# Mutating a helical minibinder against an iron dependent repressor

A tyrosine on one helix of the iron dependent repressor from Methanosarcina offers a binder both an aromatic face and a hydroxyl group. Around it lie phenylalanines and leucines, bordered by charged side chains. The binder studied here is a 63-residue minibinder that meets this surface with two helices.

Target sequence: MINNKYQFFIFLYMNEQNYPEFTGLELSPRKVDYLKFIFEKRGTVKTTEISSCLQVDPSTTSKTLNELATAGYLNHVPYRGVDLTDMGKAYAEFLVRRHRILSLLFTHYGLSTEEACAEVSRFPGIR

Starting binder: SKRKRIIRIIKKIIQDLDEFLPELEELADKIDDSSKGGYPIRDFAEIIRELISYLKIFLEEKQ

Here is the predicted structure of the unmutated complex.
């Protein structure tokens, strides 16, 4: 029988078991920003929109998107931009859930919701 | 300061997870060791171990 004080950790485990293949460290924070931006758009996203919204020059944007495509997270769609592969969607979903779960962990230990969100957003692999 | 408070909270989380892990591994030894359907409690212990590692990265980035 597990001590009652650990029930919150059991809750966290149950929320993470859907993505056993991911650690959250597979991509750099900058690459995570691209992936999550594209995920939130729910469709094909133009390279110029990514460059503009993330405030990154077009050549750097294109290079980062090519690296993500080579790694299997997104597809180039001629003349329309990029969209996520199944793996890219799954990883984005994992990161969103991990962000929420870590925020819940921090609030459980005494941070406000706003403090927890800020702290989780600052660190690699979570955003 | 807020930064010192946040560092203390992360350290407390790590400490609590480090205390939890041996209890979970002991339970795994009782239940998983003769398993015919896998090692679910051992898998949970591995997830806790990975979470500890991840939180330590957070702590290092505070420096």
């Amino acid at each position: 029988m597990i001590n009652n004080k650990y029930q919150f950790f059991i809750f966290l485990y149950m929320n993470e078991q859907n993505y056993p293949e991911f650690t959250g460290l597979e991509l750099s924070p900058r690459k995570v920003d691209y992936l999550k931006f594209i995920f939130e758009k729910r469709g094909t996203v133009k390279t110029t929109e990514i460059s503009s919204c993330l405030q990154v020059d077009p050549s750097t944007t294109s290079k980062t998107l090519n690296e993500l495509a080579t790694a299997g997270y997104l597809n180039h769609v001629p003349y329309r931009g990029v969209d996520l592969t199944d793996m890219g969607k799954a990883y984005a979903e994992f990161l969103v859930r991990r962000h929420r779960i870590l925020s819940l962990l921090f609030t459980h230990y005494g941070l406000s919701t706003e403090e927890a969100c800020a702290e989780v957003s600052r660190f690699p692999g979570i955003r | 300061s807020k930064r010192k408070r946040i560092i203390r909270i992360i350290k407390k989380i790590i400490q609590d997870l480090d205390e939890f892990l041996p209890e979970l591994e002991e339970l795994a030894d009782k239940i998983d060791d003769s398993s015919k359907g896998g090692y679910p409690i051992r898998d949970f212990a591995e997830i806790i171990r990975e979470l500890i590692s991840y939180l330590k990265i957070f702590l290092e980035e505070k420096q």

All structures and effects on binding come from a prediction model, so they are plausible estimates and not measurements. Each trial mutates the best binder so far, called the parent, and is compared with it. Mutated positions always belong to the binder.

## Trial 1: F20→I/L55→I

F20, on the first helix, rests against target I2, Y6 and F9, while L55, on the second, meets target F106. The variant ranks worse, and its position on the target is uncertain. Both replacements remain hydrophobic, so the loss may reflect shape and reach.

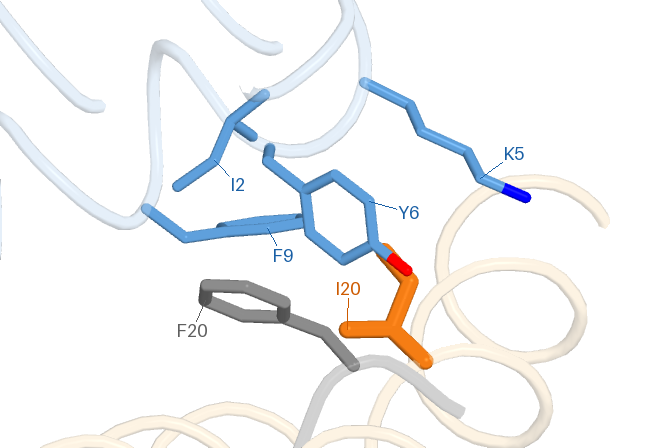
F20→I beside target I2, K5, Y6 and F9, with the old side chain gray, the new one orange and target residues blue. Dashes in these pictures mark polar contacts in a single prediction; the text counts only contacts that most of the models share.

## Trial 2: E19→W/F20→R/K62→Y

E19 and K62 form salt bridges with target K5 and E119, respectively, and F20 covers the patch around target Y6. Together the mutations are expected to reduce affinity greatly. No reliable binding mode emerges, plausibly because the salt bridges disappear while a charge enters a hydrophobic patch.

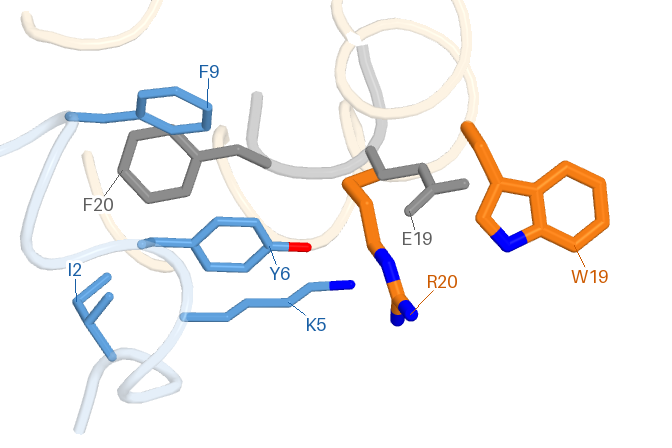
F20→R and E19→W, overlaid on the parent's pose, near target I2, K5, Y6 and F9.

## Trial 3: L27→Q/E50→F

L27 touches target I2, whereas E50 has no lasting partner. The ranking is essentially unchanged, and the parent stays. Neither new side chain engages the target consistently, which suggests that the contact with I2 is dispensable.

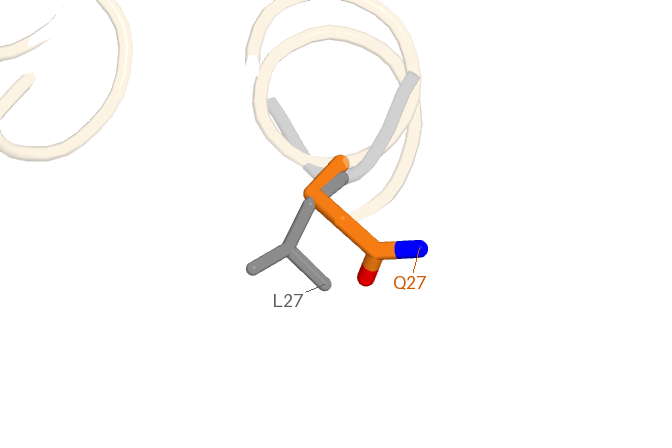
L27→Q, with the parent overlaid on the new pose and no target residue near enough to draw.

## Trial 4: I9→W/F44→I

I9 sits against target Y109 and L111, and F44 against target I10 and Y13. This pair ranks far worse, and the model cannot place it dependably. Tryptophan may be too bulky for position 9, though the change at 44 could also contribute.

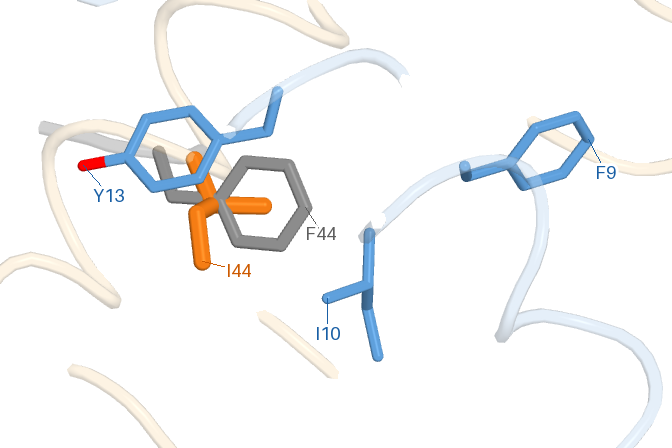
F44→I, overlaid on the parent's pose, with target F9, I10 and Y13.

## Trial 5: I47→F/Y54→H

On the second helix, I47 contacts target Y13 and Y54 contacts target I126. The variant ranks better and becomes the parent. F47 now reaches target L12, R98 and F123, while H54 lies against target F123 and P124. The larger ring at 47 and the smaller one at 54 may together fit this helix more closely to the target's C-terminal loop.

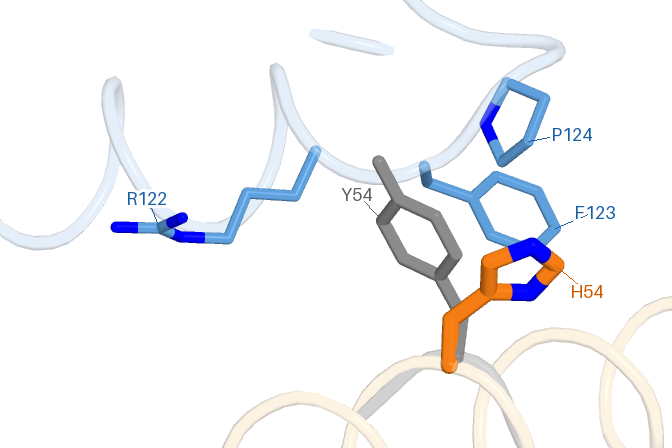
Y54→H beside target R122, F123 and P124, with the previous parent overlaid on the new pose.

## Trial 6: K2→N/F44→L/F58→L

K2 only grazes target E115. F44 now touches target L12, Y13 and E16, and F58 touches target E119 and R122. The combination is expected to enhance affinity and is carried forward. N2 hydrogen-bonds to E115, L44 keeps Y13 and L58 keeps R122. Trimming the rings may let the helices settle, although no single mutation can be credited.

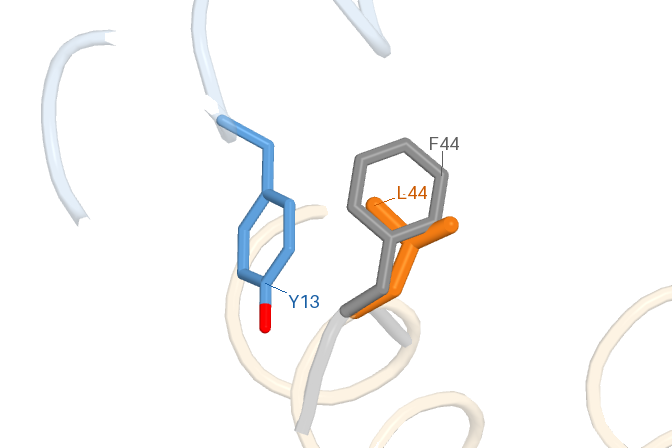
F44→L next to target Y13, with the previous parent overlaid on the new pose.

## Trial 7: R5→N/F20→W/L44→W

R5 forms a salt bridge with target E115 and a hydrogen bond to the backbone of target G110. F20 meets target Y6 and F9, and L44 meets target Y13. The result ranks worse. Both tryptophans retain those partners, and W44 adds target I10, but N5 loses its hold. The shorter, neutral side chain at 5 is a likely cost that added bulk elsewhere does not repay.

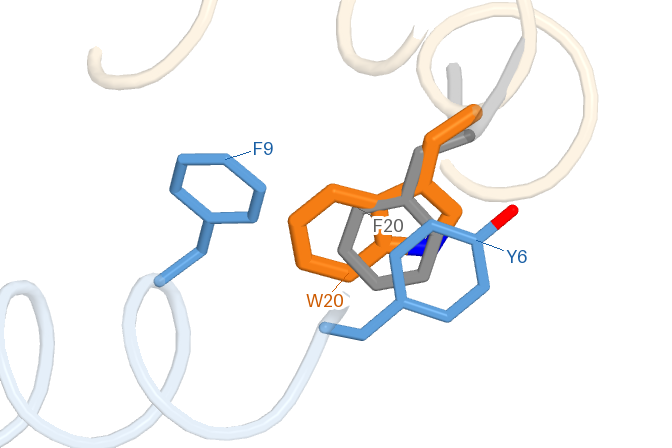
F20→W against target Y6 and F9.

## Trial 8: K12→E/I13→L

K12 lies along target Y109, and I13 sits among target F9, F106 and Y109. A large reduction in affinity is predicted. Yet both replacements keep these partners, and L13 adds target L105. The contacts offer little explanation, leaving charge reversal and altered branching as possibilities.

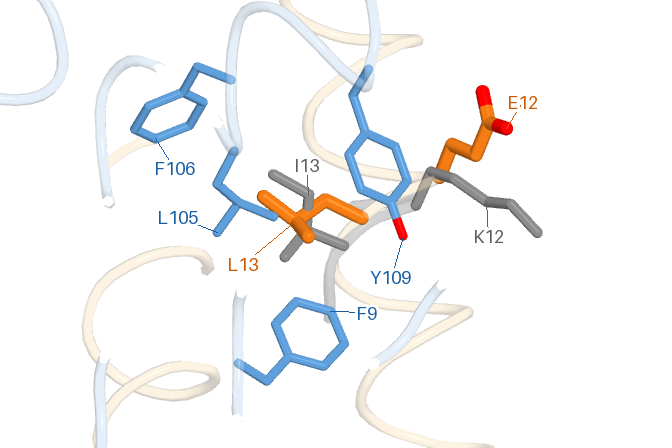
I13→L and K12→E with target F9, L105, F106 and Y109.

## Trial 9: I10→F/E50→F

I10 makes only marginal contact with target F106 and E119, and E50 still has no steady partner. The variant ranks better and replaces the parent. F10 lies firmly against F106 and E119, F50 meets target P124, and binder L51 gains target L102. The rings probably fill space left open before. F50 found no partner in trial 3, so its role seems to depend on the surrounding sequence.

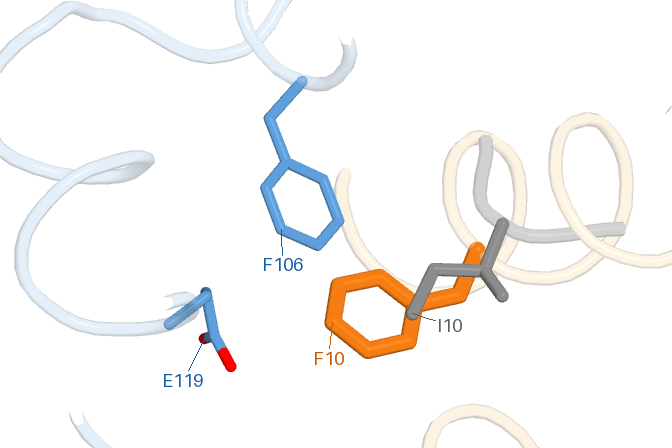
I10→F beside target F106 and E119.

## Trial 10: F50→N/H54→A

F50 touches target P124, while H54 contacts target F123 and P124 and hydrogen-bonds to the backbone of target R122. Predicted affinity is about the same, so the parent is retained. N50 meets target R127, and A54 keeps F123 and P124 without the hydrogen bond. Neither ring appears indispensable in this combination.

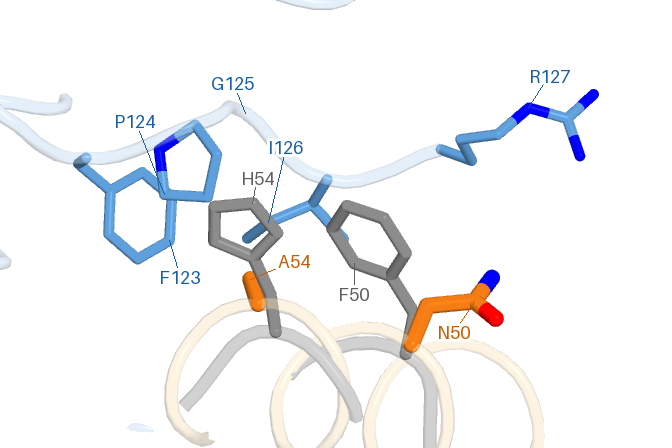
H54→A and F50→N along target F123 to R127, with the parent overlaid on the new pose.

## Trial 11: F10→I/I41→M/I48→L

F10 contacts target F106 and E119, I41 brushes target Y13, and I48 meets target F9. These mutations rank worse. The binder shifts, I10 retains only F106, M41 has no stable partner and L48 stays on F9. Binder I9 also loses target Y109 and G110, suggesting that the first helix is less well seated.

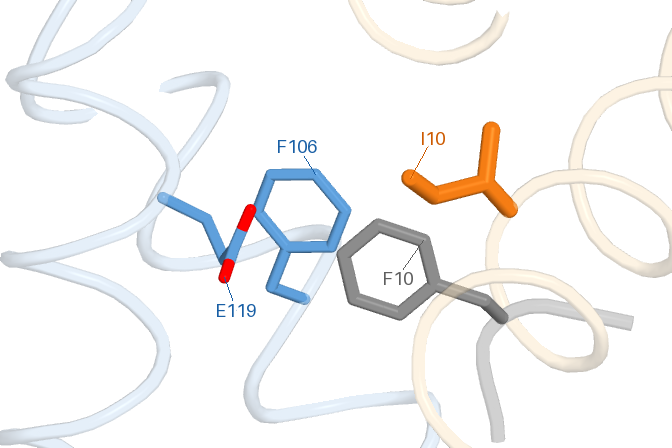
F10→I near target F106 and E119.

## Trial 12: I6→M/F10→V

I6 rests on target L111, one helical turn from the contact of F10 with target F106 and E119. The pair is expected to reduce affinity sharply. M6 keeps L111 and reaches E119, but V10 no longer engages the target. Valine is probably too short to span the gap that phenylalanine fills.

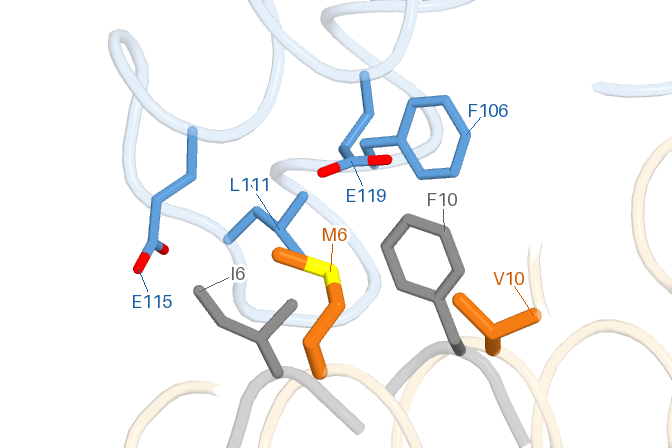
I6→M and F10→V with target F106, L111, E115 and E119.

## Trial 13: I41→L/H54→A

I41 scarcely reaches target Y13, and H54 engages target R122, F123 and P124. This variant ranks far worse. L41 finds no lasting partner, A54 keeps only F123, and binder L44 and F47 lose target L12. Because A54 was tolerated in trial 10, the loss may arise from L41 or from the different neighbor at 50.

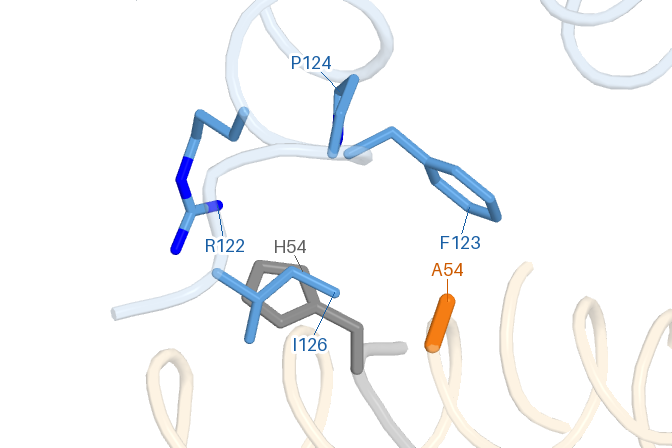
H54→A beside target R122, F123, P124 and I126.

## Trial 14: F50→L/E61→K

F50 sits on target P124, and E61 makes no consistent contact. The mutations are expected to reduce affinity. L50 merely skims target T23, K61 comes just within reach of target R122, and binder L51 loses target L102. Looser packing or repulsion from R122 could be responsible.

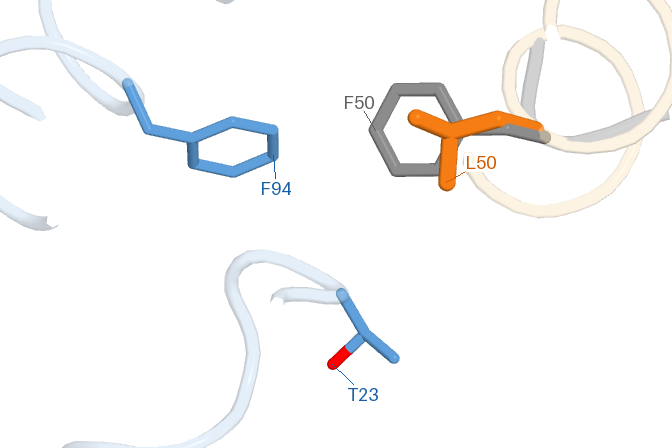
F50→L near target T23 and F94, with the parent overlaid on the new pose.

## Trial 15: K12→F/K62→E

K12 contacts target Y109, while K62 pairs with target E119 close to the like charge of target R122. The ranking is far worse. E62 forms a salt bridge with R122 instead, but F12 hardly reaches Y109. The new charge pair evidently cannot offset what is lost, perhaps the contact with the tyrosine or the bridge to E119.

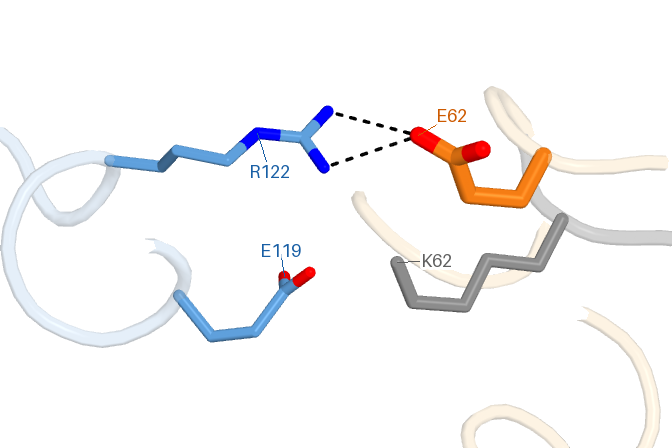
K62→E with target E119 and R122.

## Trial 16: I13→W/D16→S

I13 contacts target F106 and Y109, and D16 both touches Y109 and hydrogen-bonds to it. Much reduced affinity is expected. W13 adds target F9 and L105, but the binder shifts and S16 loses the hydrogen bond. The indole may push the helix aside, while serine seems too short to hold the tyrosine.

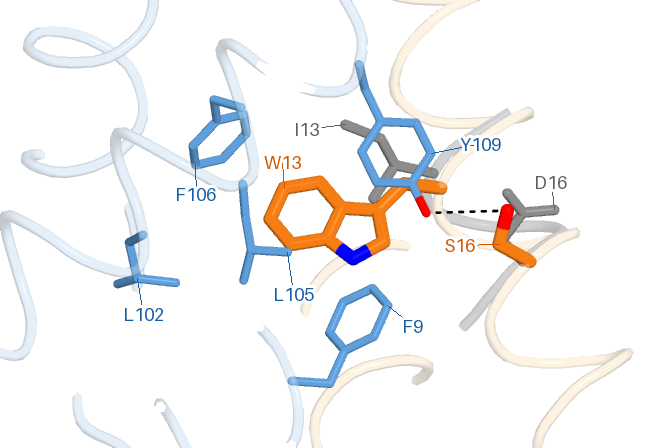
I13→W and D16→S among target F9, L102, L105, F106 and Y109.

## Trial 17: K12→T/L58→G

K12 flanks target Y109, and L58 lies against target R122 and F123. The variant ranks worse. T12 still touches Y109, but G58 loses its partners and the binder moves. Glycine removes a hydrophobic side chain and may also loosen the second helix.

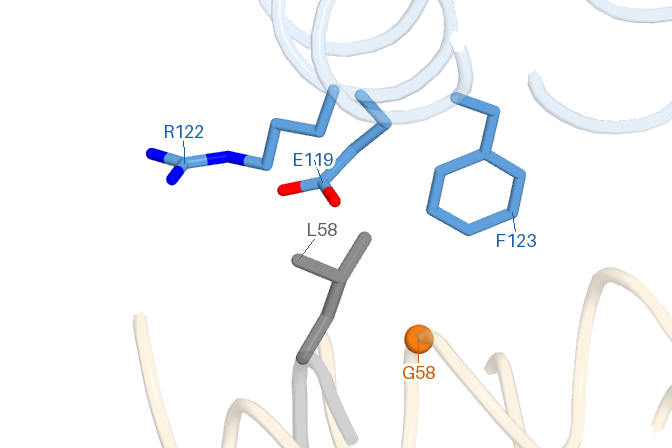
L58→G near target E119, R122 and F123.

## Trial 18: K12→M/F47→R

K12 borders target Y109, while F47 sits among target L12, R98 and I126. Affinity is predicted to fall. M12 preserves its contact, whereas R47 leaves those partners for a salt bridge with target E16. Binder F50 loses target P124 and H54 loses its hydrogen bond, suggesting that the ring at 47 supports its neighbors.

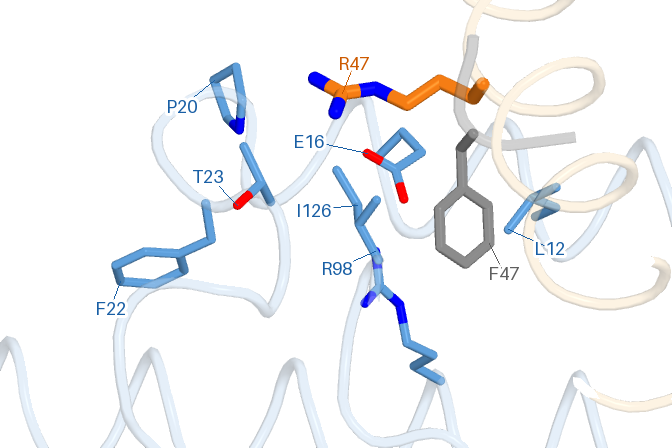
F47→R with surrounding target residues including L12, E16, R98 and I126.

## Trial 19: F10→Y/H54→A/E61→D

F10 meets target F106 and E119, H54 hydrogen-bonds to the backbone of target R122, and E61 has no regular partner. The combination ranks worse. Y10 adds hydrogen bonds to E119 and R122, and D61 forms a salt bridge with R122. However, the pose shifts, and the backbone hydrogen bonds from binder positions 5 and 54 disappear. The new polar contacts may come at the expense of overall fit.

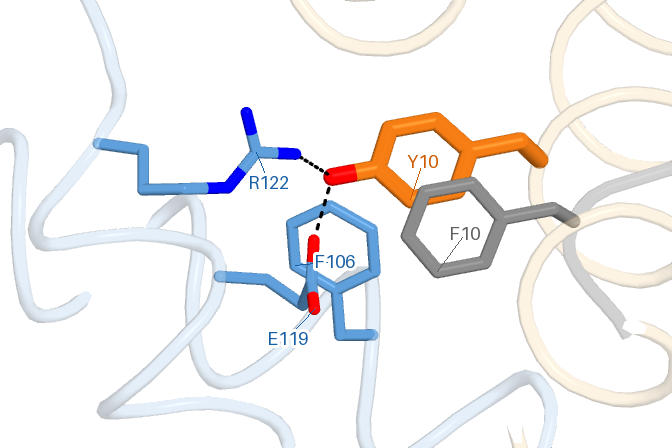
F10→Y with target F106, E119 and R122.

## The final design

The best design is that of trial 9, carrying K2→N/I10→F/F44→L/I47→F/E50→F/Y54→H/F58→L. It ranks far better than the start, and its interface is predicted with confidence.

Final binder: SNRKRIIRIFKKIIQDLDEFLPELEELADKIDDSSKGGYPIRDLAEFIRFLISHLKILLEEKQ

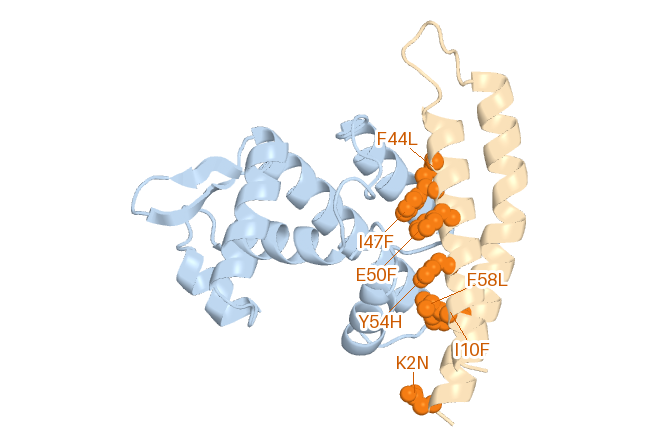
The final complex, with the target pale blue, the binder pale orange and side chains that differ from the start as orange spheres.

## What the target wants from a binder

The predictions favor a closely fitted hydrophobic center with polar contacts at its edge, although every mutation was tested in combination. On the binder's first helix, they favor isoleucines at 6, 9 and 13 over target L111, Y109 and F106, with phenylalanine at 10 against F106 and at 20 against target Y6 and F9. Binder K12 and D16 flank target Y109, R5 holds target G110 and E115, and all three seem worth retaining.

On the second helix, the predictions favor phenylalanine at 47 among target L12, R98 and I126. They also favor leucine at 44 against target L12 and Y13, and leucines at 51, 55 and 58 around target F123. Binder F50 and H54 suit the loop at target P124, although asparagine and alanine serve about equally well as a pair. Binder K62 supplies a charge partner for target E119.

The predictions argue against tryptophan at binder positions 9 and 13, smaller side chains at 10, arginine at 20 or 47, and glycine at 58. Added salt bridges and hydrogen bonds are not expected to enhance affinity when they come with a poorer fit to the hydrophobic surface.